Antibody variants against the small subunit of assimilatory nitrite reductase

The target was the Pseudomonadota assimilatory nitrite reductase [NAD(P)H] small subunit, or possibly one domain of it: MTNKHFACKVEDVPTDAAKIVTVSNMPIGVFKLNDGFHALLNICPHKGAALCEGPVCGTTKETDSTEFVYDRAGEIVRCAWHGWEFDIRSGEFLVDPKVKTRRFDVSVEGSDIYVHM

The starting binder was an antibody Fv: VH: DVQLQESGPSLVKPSQTLSLTCSVTGDSISNDLWSWIRKFPGNRLEYMGFVLDDDFSYYNPSLKSRISITRDTSKNQYYLDLNSVTTEDTATYYCANFAIEYWGQGTLVTVSA VL: DIVLTQSPATLSVTPGNSVSLSCRASQSVGDYLHWYQQKSHESPRLLIKYNTKAQSGIPSRFSGSGSGTDFTLSINSVETEDFGMYFCQQSKGFLYTFGGGTKLEIK

A model of the two together, with the target as the first chain:
């Protein structure tokens, strides 16, 4: 059974960083992306850094040519300690999706953002 | 008033699994993350990890191939399983909440033949 | 891992005198540094959270100071009940680490 917990106001979430909140004593980062709001546990599974306090960015992607393309701007959070990059929507490490932090479902009611856990 | 109490064996043989229970009273374990910490002879403290729920636990990398921390909300308990123990795992084991504000009383586990 | 080094390992003091216990971090932990006391045959007790925030019921003679990598626990006018082990702990990362402890004992 999941319960709805108030996290923060819509206006509190920056467009280029997470809003860090504490919900049920859990550190959670709330992100605003183009498709809505997303929430991740603010704990990097690598070495326990505060994952969601790292930069929100894109990632470079190899092509079939010799060129690299910067892609997915605003969809990636990079752990500040060792540069591991995680998909904000899924919580998954880009190099190995078996490595992930906890993702939480998010709902918005008026100006209020809730996380479900 | 949240209270934590460790239980389990005080003596475990090498190569066996050390299994401990933490019983929590005064709050539901669904309202926090729950930790295990151990203190070795010589007063060195080591954070072992925490459990959030069935989908996420975090373990000290030095232990992650041997450790499992789980919970049972119906019993308001959480558990430590540490596999393949050696004498170097002899320590006092504590349960604690995530912020390490509440501690159990601790239980000495000796690993000896 | 963020290593916390406490010094001295043992500190002998006559009750009534004041002492300072040192905790040094291998990298900055901001204000995410906490102090615990552990008396013989007891569990650790949180004294000070976030470097300077004394917990409810903690005597005013205990205070924390410092920042970044260098932290101090001060005990003004040590009382006999204060003897025991003192540990620092960091929560900058969620793989928490503890210092090796300082034993405060009667001189």

The site consisted mostly of loops, with strand residues Met26, Pro27 and Leu41 alongside. Heavy-chain Phe50 and Phe98 and light-chain Phe94 gathered around target Ile43, while heavy-chain Asp53 formed a salt bridge with target Arg102. Numbering runs sequentially along each chain rather than following an antibody scheme. All structures and binding effects described here were computed, not measured.

The short version for heavy-chain Asp32 to Gly with heavy-chain Tyr58 to Thr: better predicted binding. Asp32, in CDR-H1, had packed against and hydrogen-bonded to target Asn25, whereas glycine made a backbone hydrogen bond with target Ser24. In CDR-H2, threonine gave up the tyrosine's packing on target Pro45 and Gly48 and its hydrogen bond to the latter. Heavy-chain Leu33 and Phe56 gained target Ile43, and Phe56 also reached Pro45, although some packing on target Leu41 and Arg102 was lost. The smaller residues may have let the loops settle differently, but neither edit could be credited alone. This became the baseline.

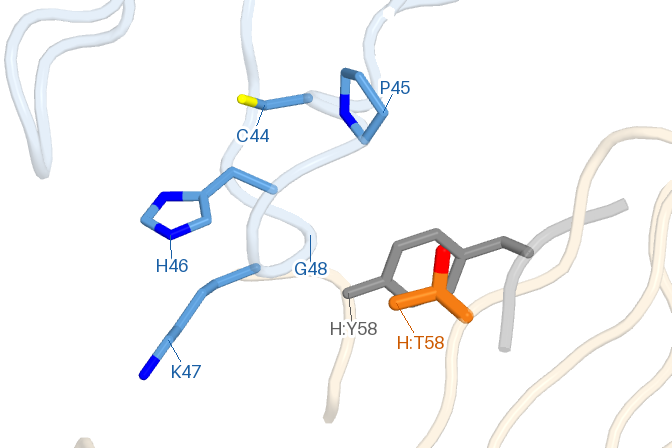
Heavy-chain Tyr58 to Thr beside target Pro45 and Gly48, with the old side chain gray, the new one orange and target residues blue. The close-ups each come from a single predicted structure, whose polar contacts are dashed; some don't hold up in repeat predictions, and the text doesn't count them.

The variant combining heavy-chain Thr58 to Met and light-chain Gly93 to Leu was predicted to bind less tightly than the baseline. Methionine reached target Lys47 and Gly48, and leucine, in CDR-L3, packed on target Ala49 and Trp81. However, neighboring light-chain Phe94 lost target Pro27 and Ile43, along with its backbone hydrogen bond to Gly48. The new packing apparently did not repay that loss, and the pair was dropped.

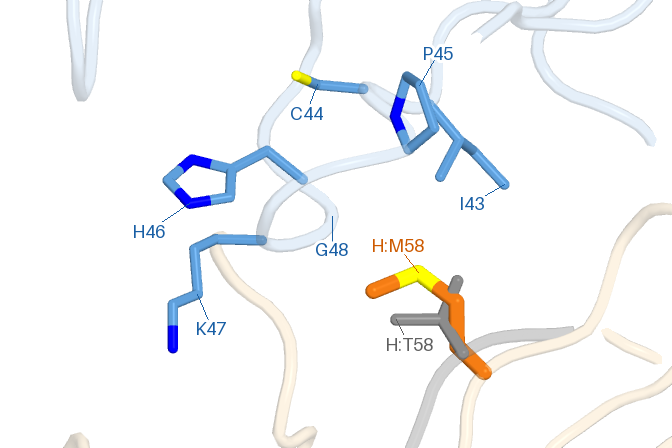
Heavy-chain Thr58 to Met near target Lys47 and Gly48.

Light-chain Phe94 to Ile was expected to lower affinity sharply. The phenylalanine had lain against target Pro27, Asn42, Ile43, Gly48, Ala49 and Ala50, and without it no reliable complex was modelled. Isoleucine is also hydrophobic, so the ring's flat shape and reach probably mattered. The baseline stood.

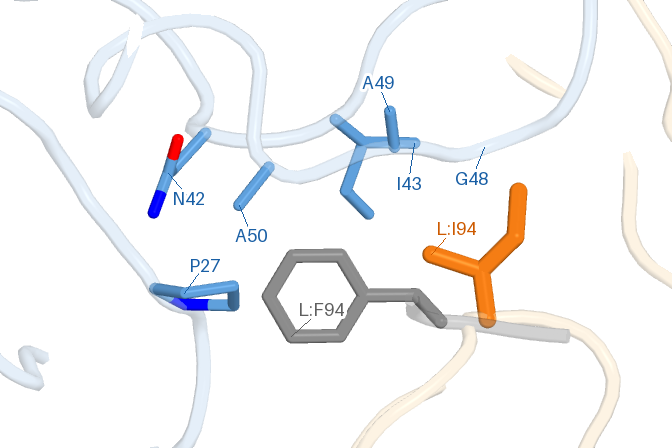
Light-chain Phe94 to Ile among target Pro27, Ile43, Gly48 and Ala50.

Next evaluated was light-chain Phe94 to Pro with light-chain Leu95 to Glu, and the result was a much looser binder in the prediction. Its placement was uncertain. Proline removed both the ring and the backbone NH, potentially disturbing the hydrogen bond with target Gly48. Glutamate put a charge where leucine had only grazed target Lys47 and Gly48. Neither was kept.

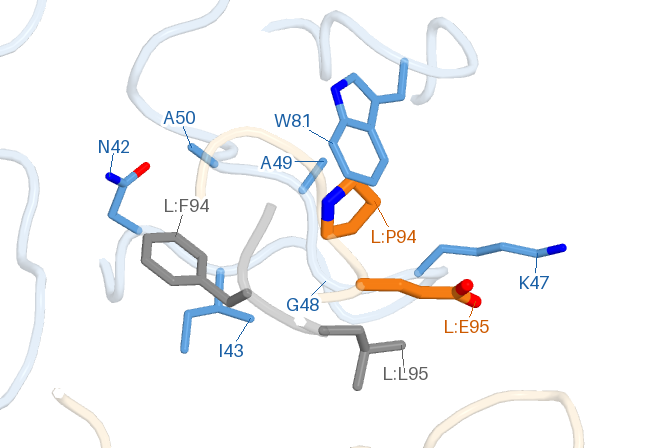
Light-chain Phe94 to Pro and Leu95 to Glu, laid onto the baseline pose near target Ile43, Lys47 and Gly48.

Judged against the baseline, heavy-chain Gly32 to Ala with heavy-chain Phe56 to Tyr greatly diminished predicted binding. Gly32 had bonded to the backbone of target Ser24, and Phe56 had covered target Leu41, Ile43, Pro45 and Thr101. A hydroxyl might have suited that largely nonpolar patch poorly, but with no trustworthy pose, the cost of two such small additions remained unexplained. Both were discarded.

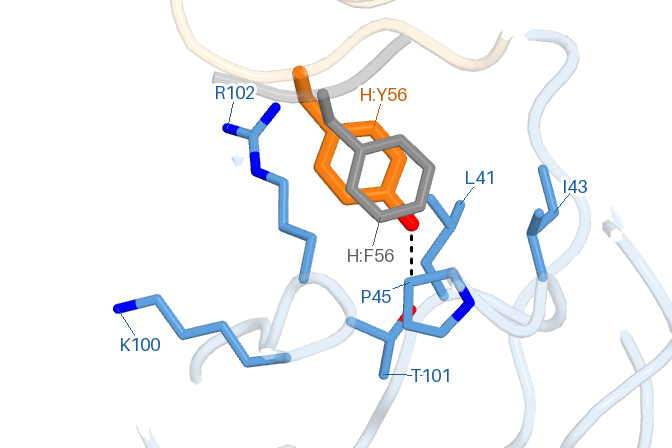
Heavy-chain Phe56 to Tyr beside target Leu41, Ile43, Pro45 and Thr101.

For light-chain Lys92 to Phe with light-chain Phe94 to Arg, the computed verdict was a severely impaired binder. Lys92 had only brushed target Ala50, while arginine brought a flexible, charged side chain to the ring's nonpolar seat by target Pro27 and Ile43. That mismatch could explain the lack of a dependable pose, though the edits were not separated. The baseline was retained.

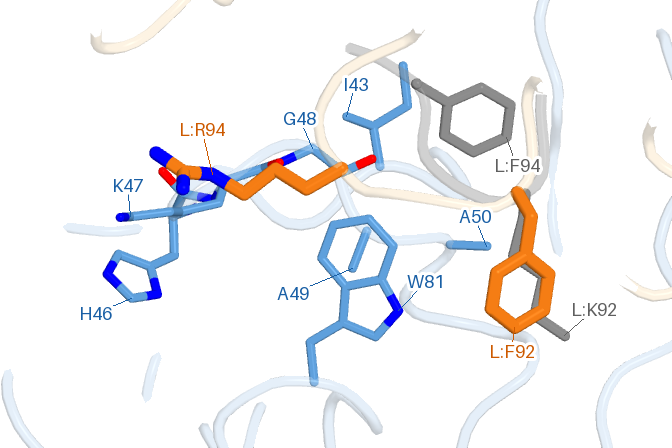
Light-chain Lys92 to Phe and Phe94 to Arg, overlaid on the baseline pose near target Ile43, Ala50 and Trp81.

In short, heavy-chain Phe56 to Trp with light-chain Phe94 to Leu gave far worse predicted binding. Both original rings had touched target Ile43, and this variant enlarged one while making the other aliphatic. It could not be placed with confidence and was set aside. Preserving hydrophobicity alone was apparently insufficient.

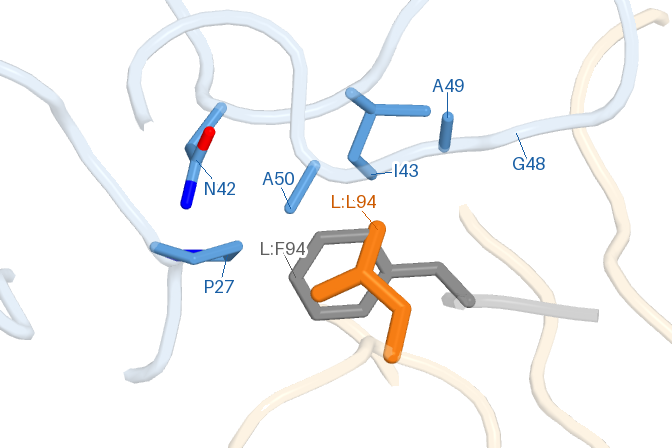
Light-chain Phe94 to Leu near target Pro27, Ile43 and Ala50.

The variant with heavy-chain Asp53 to Tyr and light-chain Lys92 to Tyr was expected to bind far less tightly than the baseline. No convincing complex emerged. Asp53 had supplied the countercharge to target Arg102, which neutral tyrosine could not do. That seemed a likelier cause than replacing Lys92, at the fringe by target Ala50. Neither edit went forward.

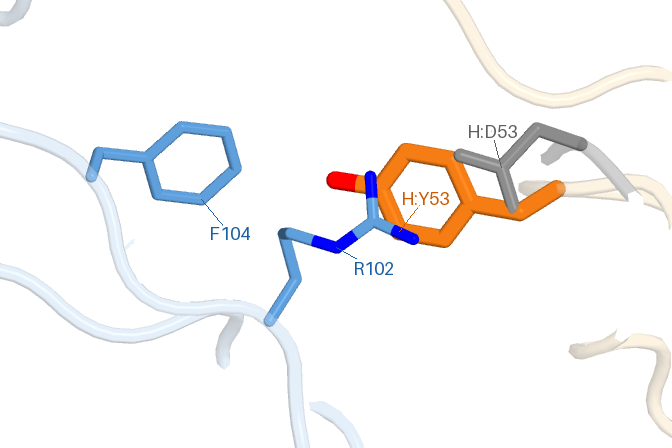
Heavy-chain Asp53 to Tyr, superimposed on the baseline pose near target Arg102 and Phe104.

Heavy-chain Gly32 to Trp with light-chain Lys92 to Trp was predicted to reduce affinity substantially. Bulky indoles replaced a glycine close to the backbone of target Ser24 and a flexible lysine skimming target Ala50. Crowding at either position was plausible, but the modelled complex was too uncertain to show it. The baseline remained.

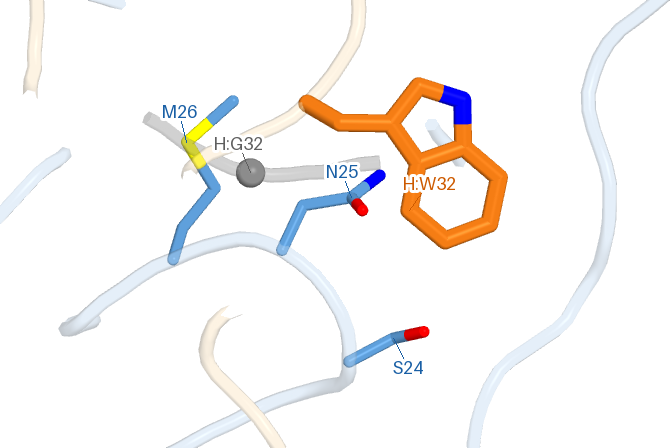
Heavy-chain Gly32 to Trp beside target Ser24, Asn25 and Met26.

With heavy-chain Gly32 to Pro and light-chain Gly93 to Glu under evaluation, the model gave a far looser binder. The glycines had sat by target Ser24 and by target Gly48 and Trp81, respectively. Glycine permits backbone angles that other residues, especially proline, resist, so either loop may have been distorted. The pose was unresolved and the pair was abandoned.

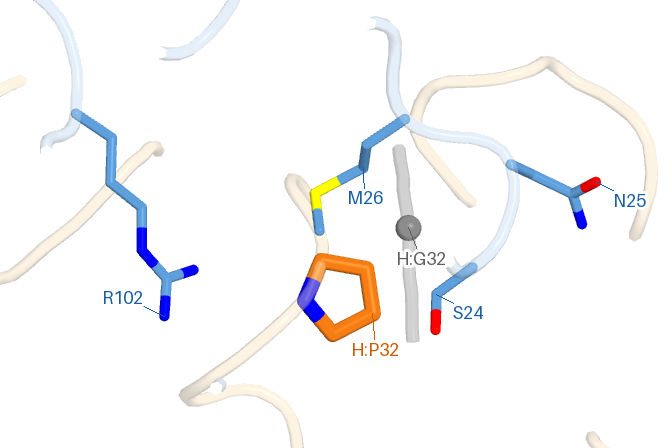
Heavy-chain Gly32 to Pro near target Ser24, Asn25 and Met26.

Relative to the baseline, heavy-chain Phe50 to Val with light-chain Phe94 to Ile conferred much poorer predicted binding. Both edits removed rings from target Ile43, and no credible pose remained. Because the isoleucine edit had done as much alone, this variant revealed little about Phe50. It was not kept.

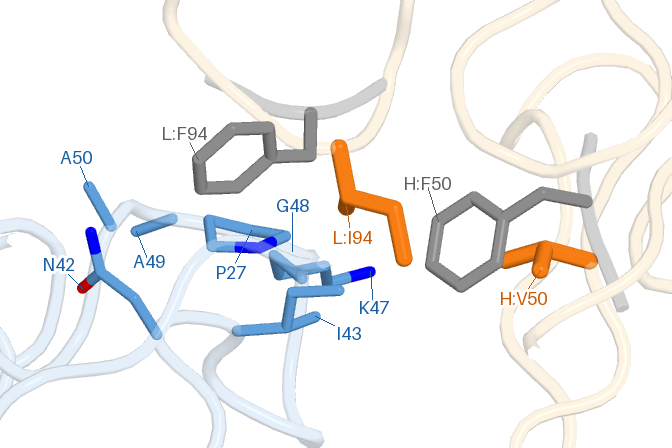
Heavy-chain Phe50 to Val and light-chain Phe94 to Ile around target Pro27, Ile43 and Gly48.

The predicted verdict on light-chain Gly93 to Leu alone was a badly impaired binder. Glycine had only lightly touched target Gly48 and Trp81, yet replacing it left no reliable pose. Together with the earlier loss of contacts at light-chain Phe94, this suggested that the glycine helped position its aromatic neighbor. It stayed in the baseline.

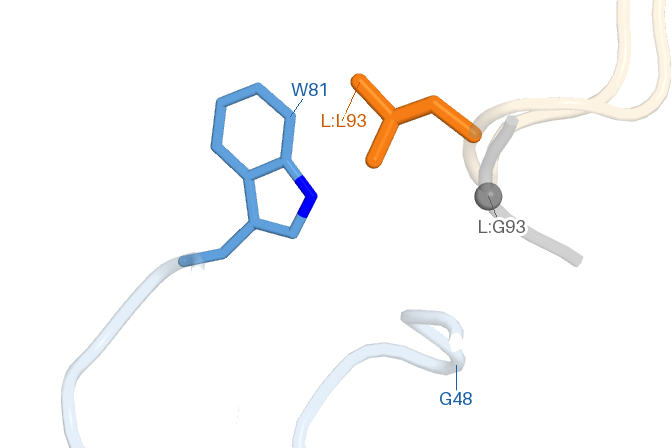
Light-chain Gly93 to Leu beside target Gly48 and Trp81.

The short version for heavy-chain Asp55 to Phe with light-chain Phe94 to Trp: much worse computed binding. The first edit removed a negative charge at the edge of target Arg102. The second kept aromatic character but may have overfilled the space by target Ile43 and Ala50. An uncertain pose left the cause open, and both were dropped.

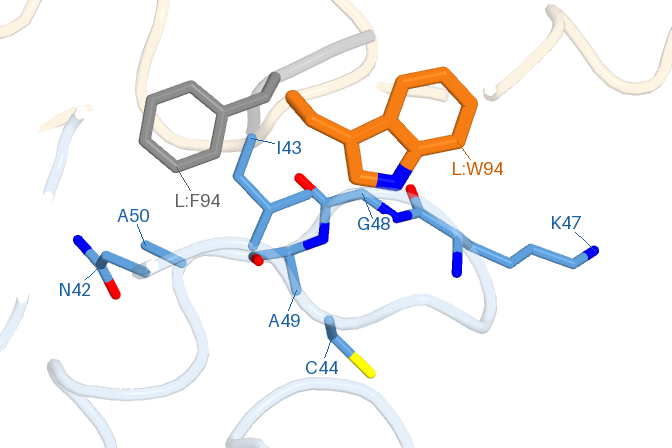
Light-chain Phe94 to Trp, placed on the baseline pose near target Ile43, Gly48 and Ala50.

The variant pairing heavy-chain Glu101 to Asn with light-chain Tyr32 to Lys was expected to bind more tightly than the baseline. In CDR-L1, tyrosine had scarcely reached the target's helical Glu53, whereas lysine formed a salt bridge with it. Heavy-chain position 101, in CDR-H3, made no persistent contact before or after, and heavy-chain Leu33 lost target Ile43. The new charge pair was the likeliest explanation, though an indirect contribution from asparagine remained possible. Both edits entered the baseline.

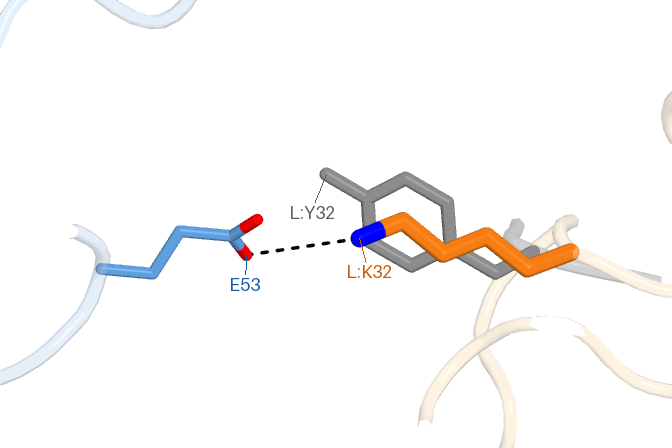
Light-chain Tyr32 to Lys beside target Glu53.

Heavy-chain Thr58 to Met, now by itself, was predicted to raise affinity. Threonine had merely grazed target Pro45 and Gly48. Methionine packed on both and on target Lys47, while light-chain Phe94 picked up packing on target Ala49. A long, flexible, nonpolar side chain seemed able to follow this loop's surface. The result also pointed to light-chain Leu93 as the liability in the earlier pairing, although the baseline had since changed. Methionine was carried forward.

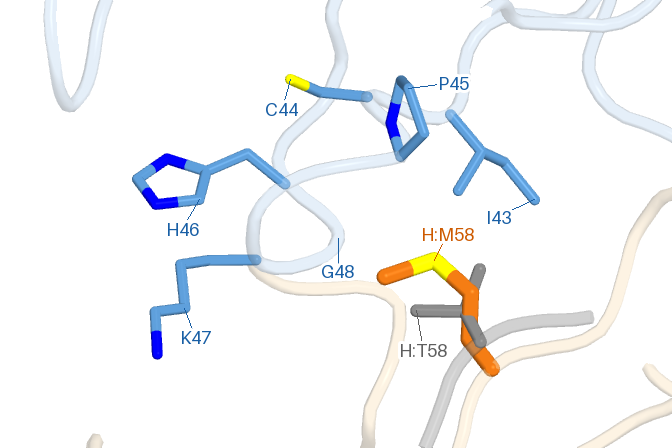
Heavy-chain Thr58 to Met along target Pro45, Lys47 and Gly48.

Evaluation of heavy-chain Phe98 to Tyr with light-chain Lys92 to Tyr yielded a looser predicted binder than the baseline. Tyr98, in CDR-H3, kept target Pro27 but traded Ile43 for packing and a hydrogen bond at target Asn25, to which heavy-chain Leu33 also bonded. Tyr92 packed on target Trp81. Meanwhile, light-chain Phe94 lost target Pro27, Ile43 and Ala49. Gains at the rim apparently came at the center's expense, and neither edit was kept.

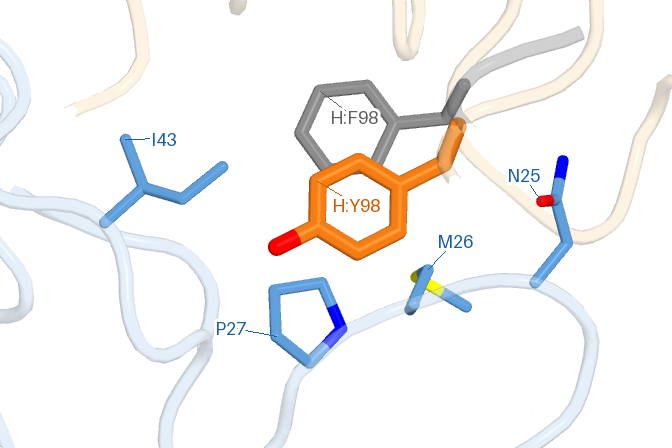
Heavy-chain Phe98 to Tyr near target Asn25, Pro27 and Ile43.

The best design overall carried heavy-chain Gly32, Met58 and Asn101 and light-chain Lys32. It had a confidently modelled interface and was predicted to bind far better than the start: VH: DVQLQESGPSLVKPSQTLSLTCSVTGDSISNGLWSWIRKFPGNRLEYMGFVLDDDFSMYNPSLKSRISITRDTSKNQYYLDLNSVTTEDTATYYCANFAINYWGQGTLVTVSA VL: DIVLTQSPATLSVTPGNSVSLSCRASQSVGDKLHWYQQKSHESPRLLIKYNTKAQSGIPSRFSGSGSGTDFTLSINSVETEDFGMYFCQQSKGFLYTFGGGTKLEIK

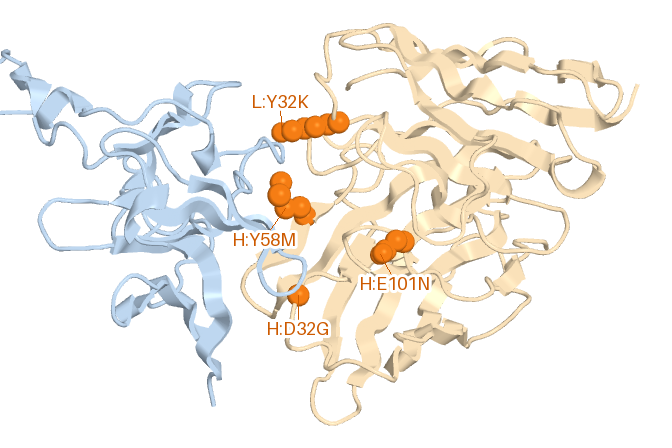
The final complex, with the target pale blue, the binder pale orange and side chains that differ from the start as orange spheres.

The predictions favored a nonpolar center around target Pro27 and Ile43, covered by phenylalanines at light-chain 94 and heavy-chain 50, 56 and 98. The evidence was strongest for light-chain Phe94, which also bonded to the backbone of target Gly48; the other rings were changed only in pairs of edits. Around that center, they favored methionine at heavy-chain 58 along target Pro45 to Gly48, an acid at heavy-chain 53 facing target Arg102, and lysine at light-chain 32 facing target Glu53. Glycine was preferred at light-chain 93 and, less certainly, heavy-chain 32. They argued against replacing light-chain Phe94, adding bulk just before it, or gaining peripheral contacts at the cost of its packing on target Pro27 and Ile43.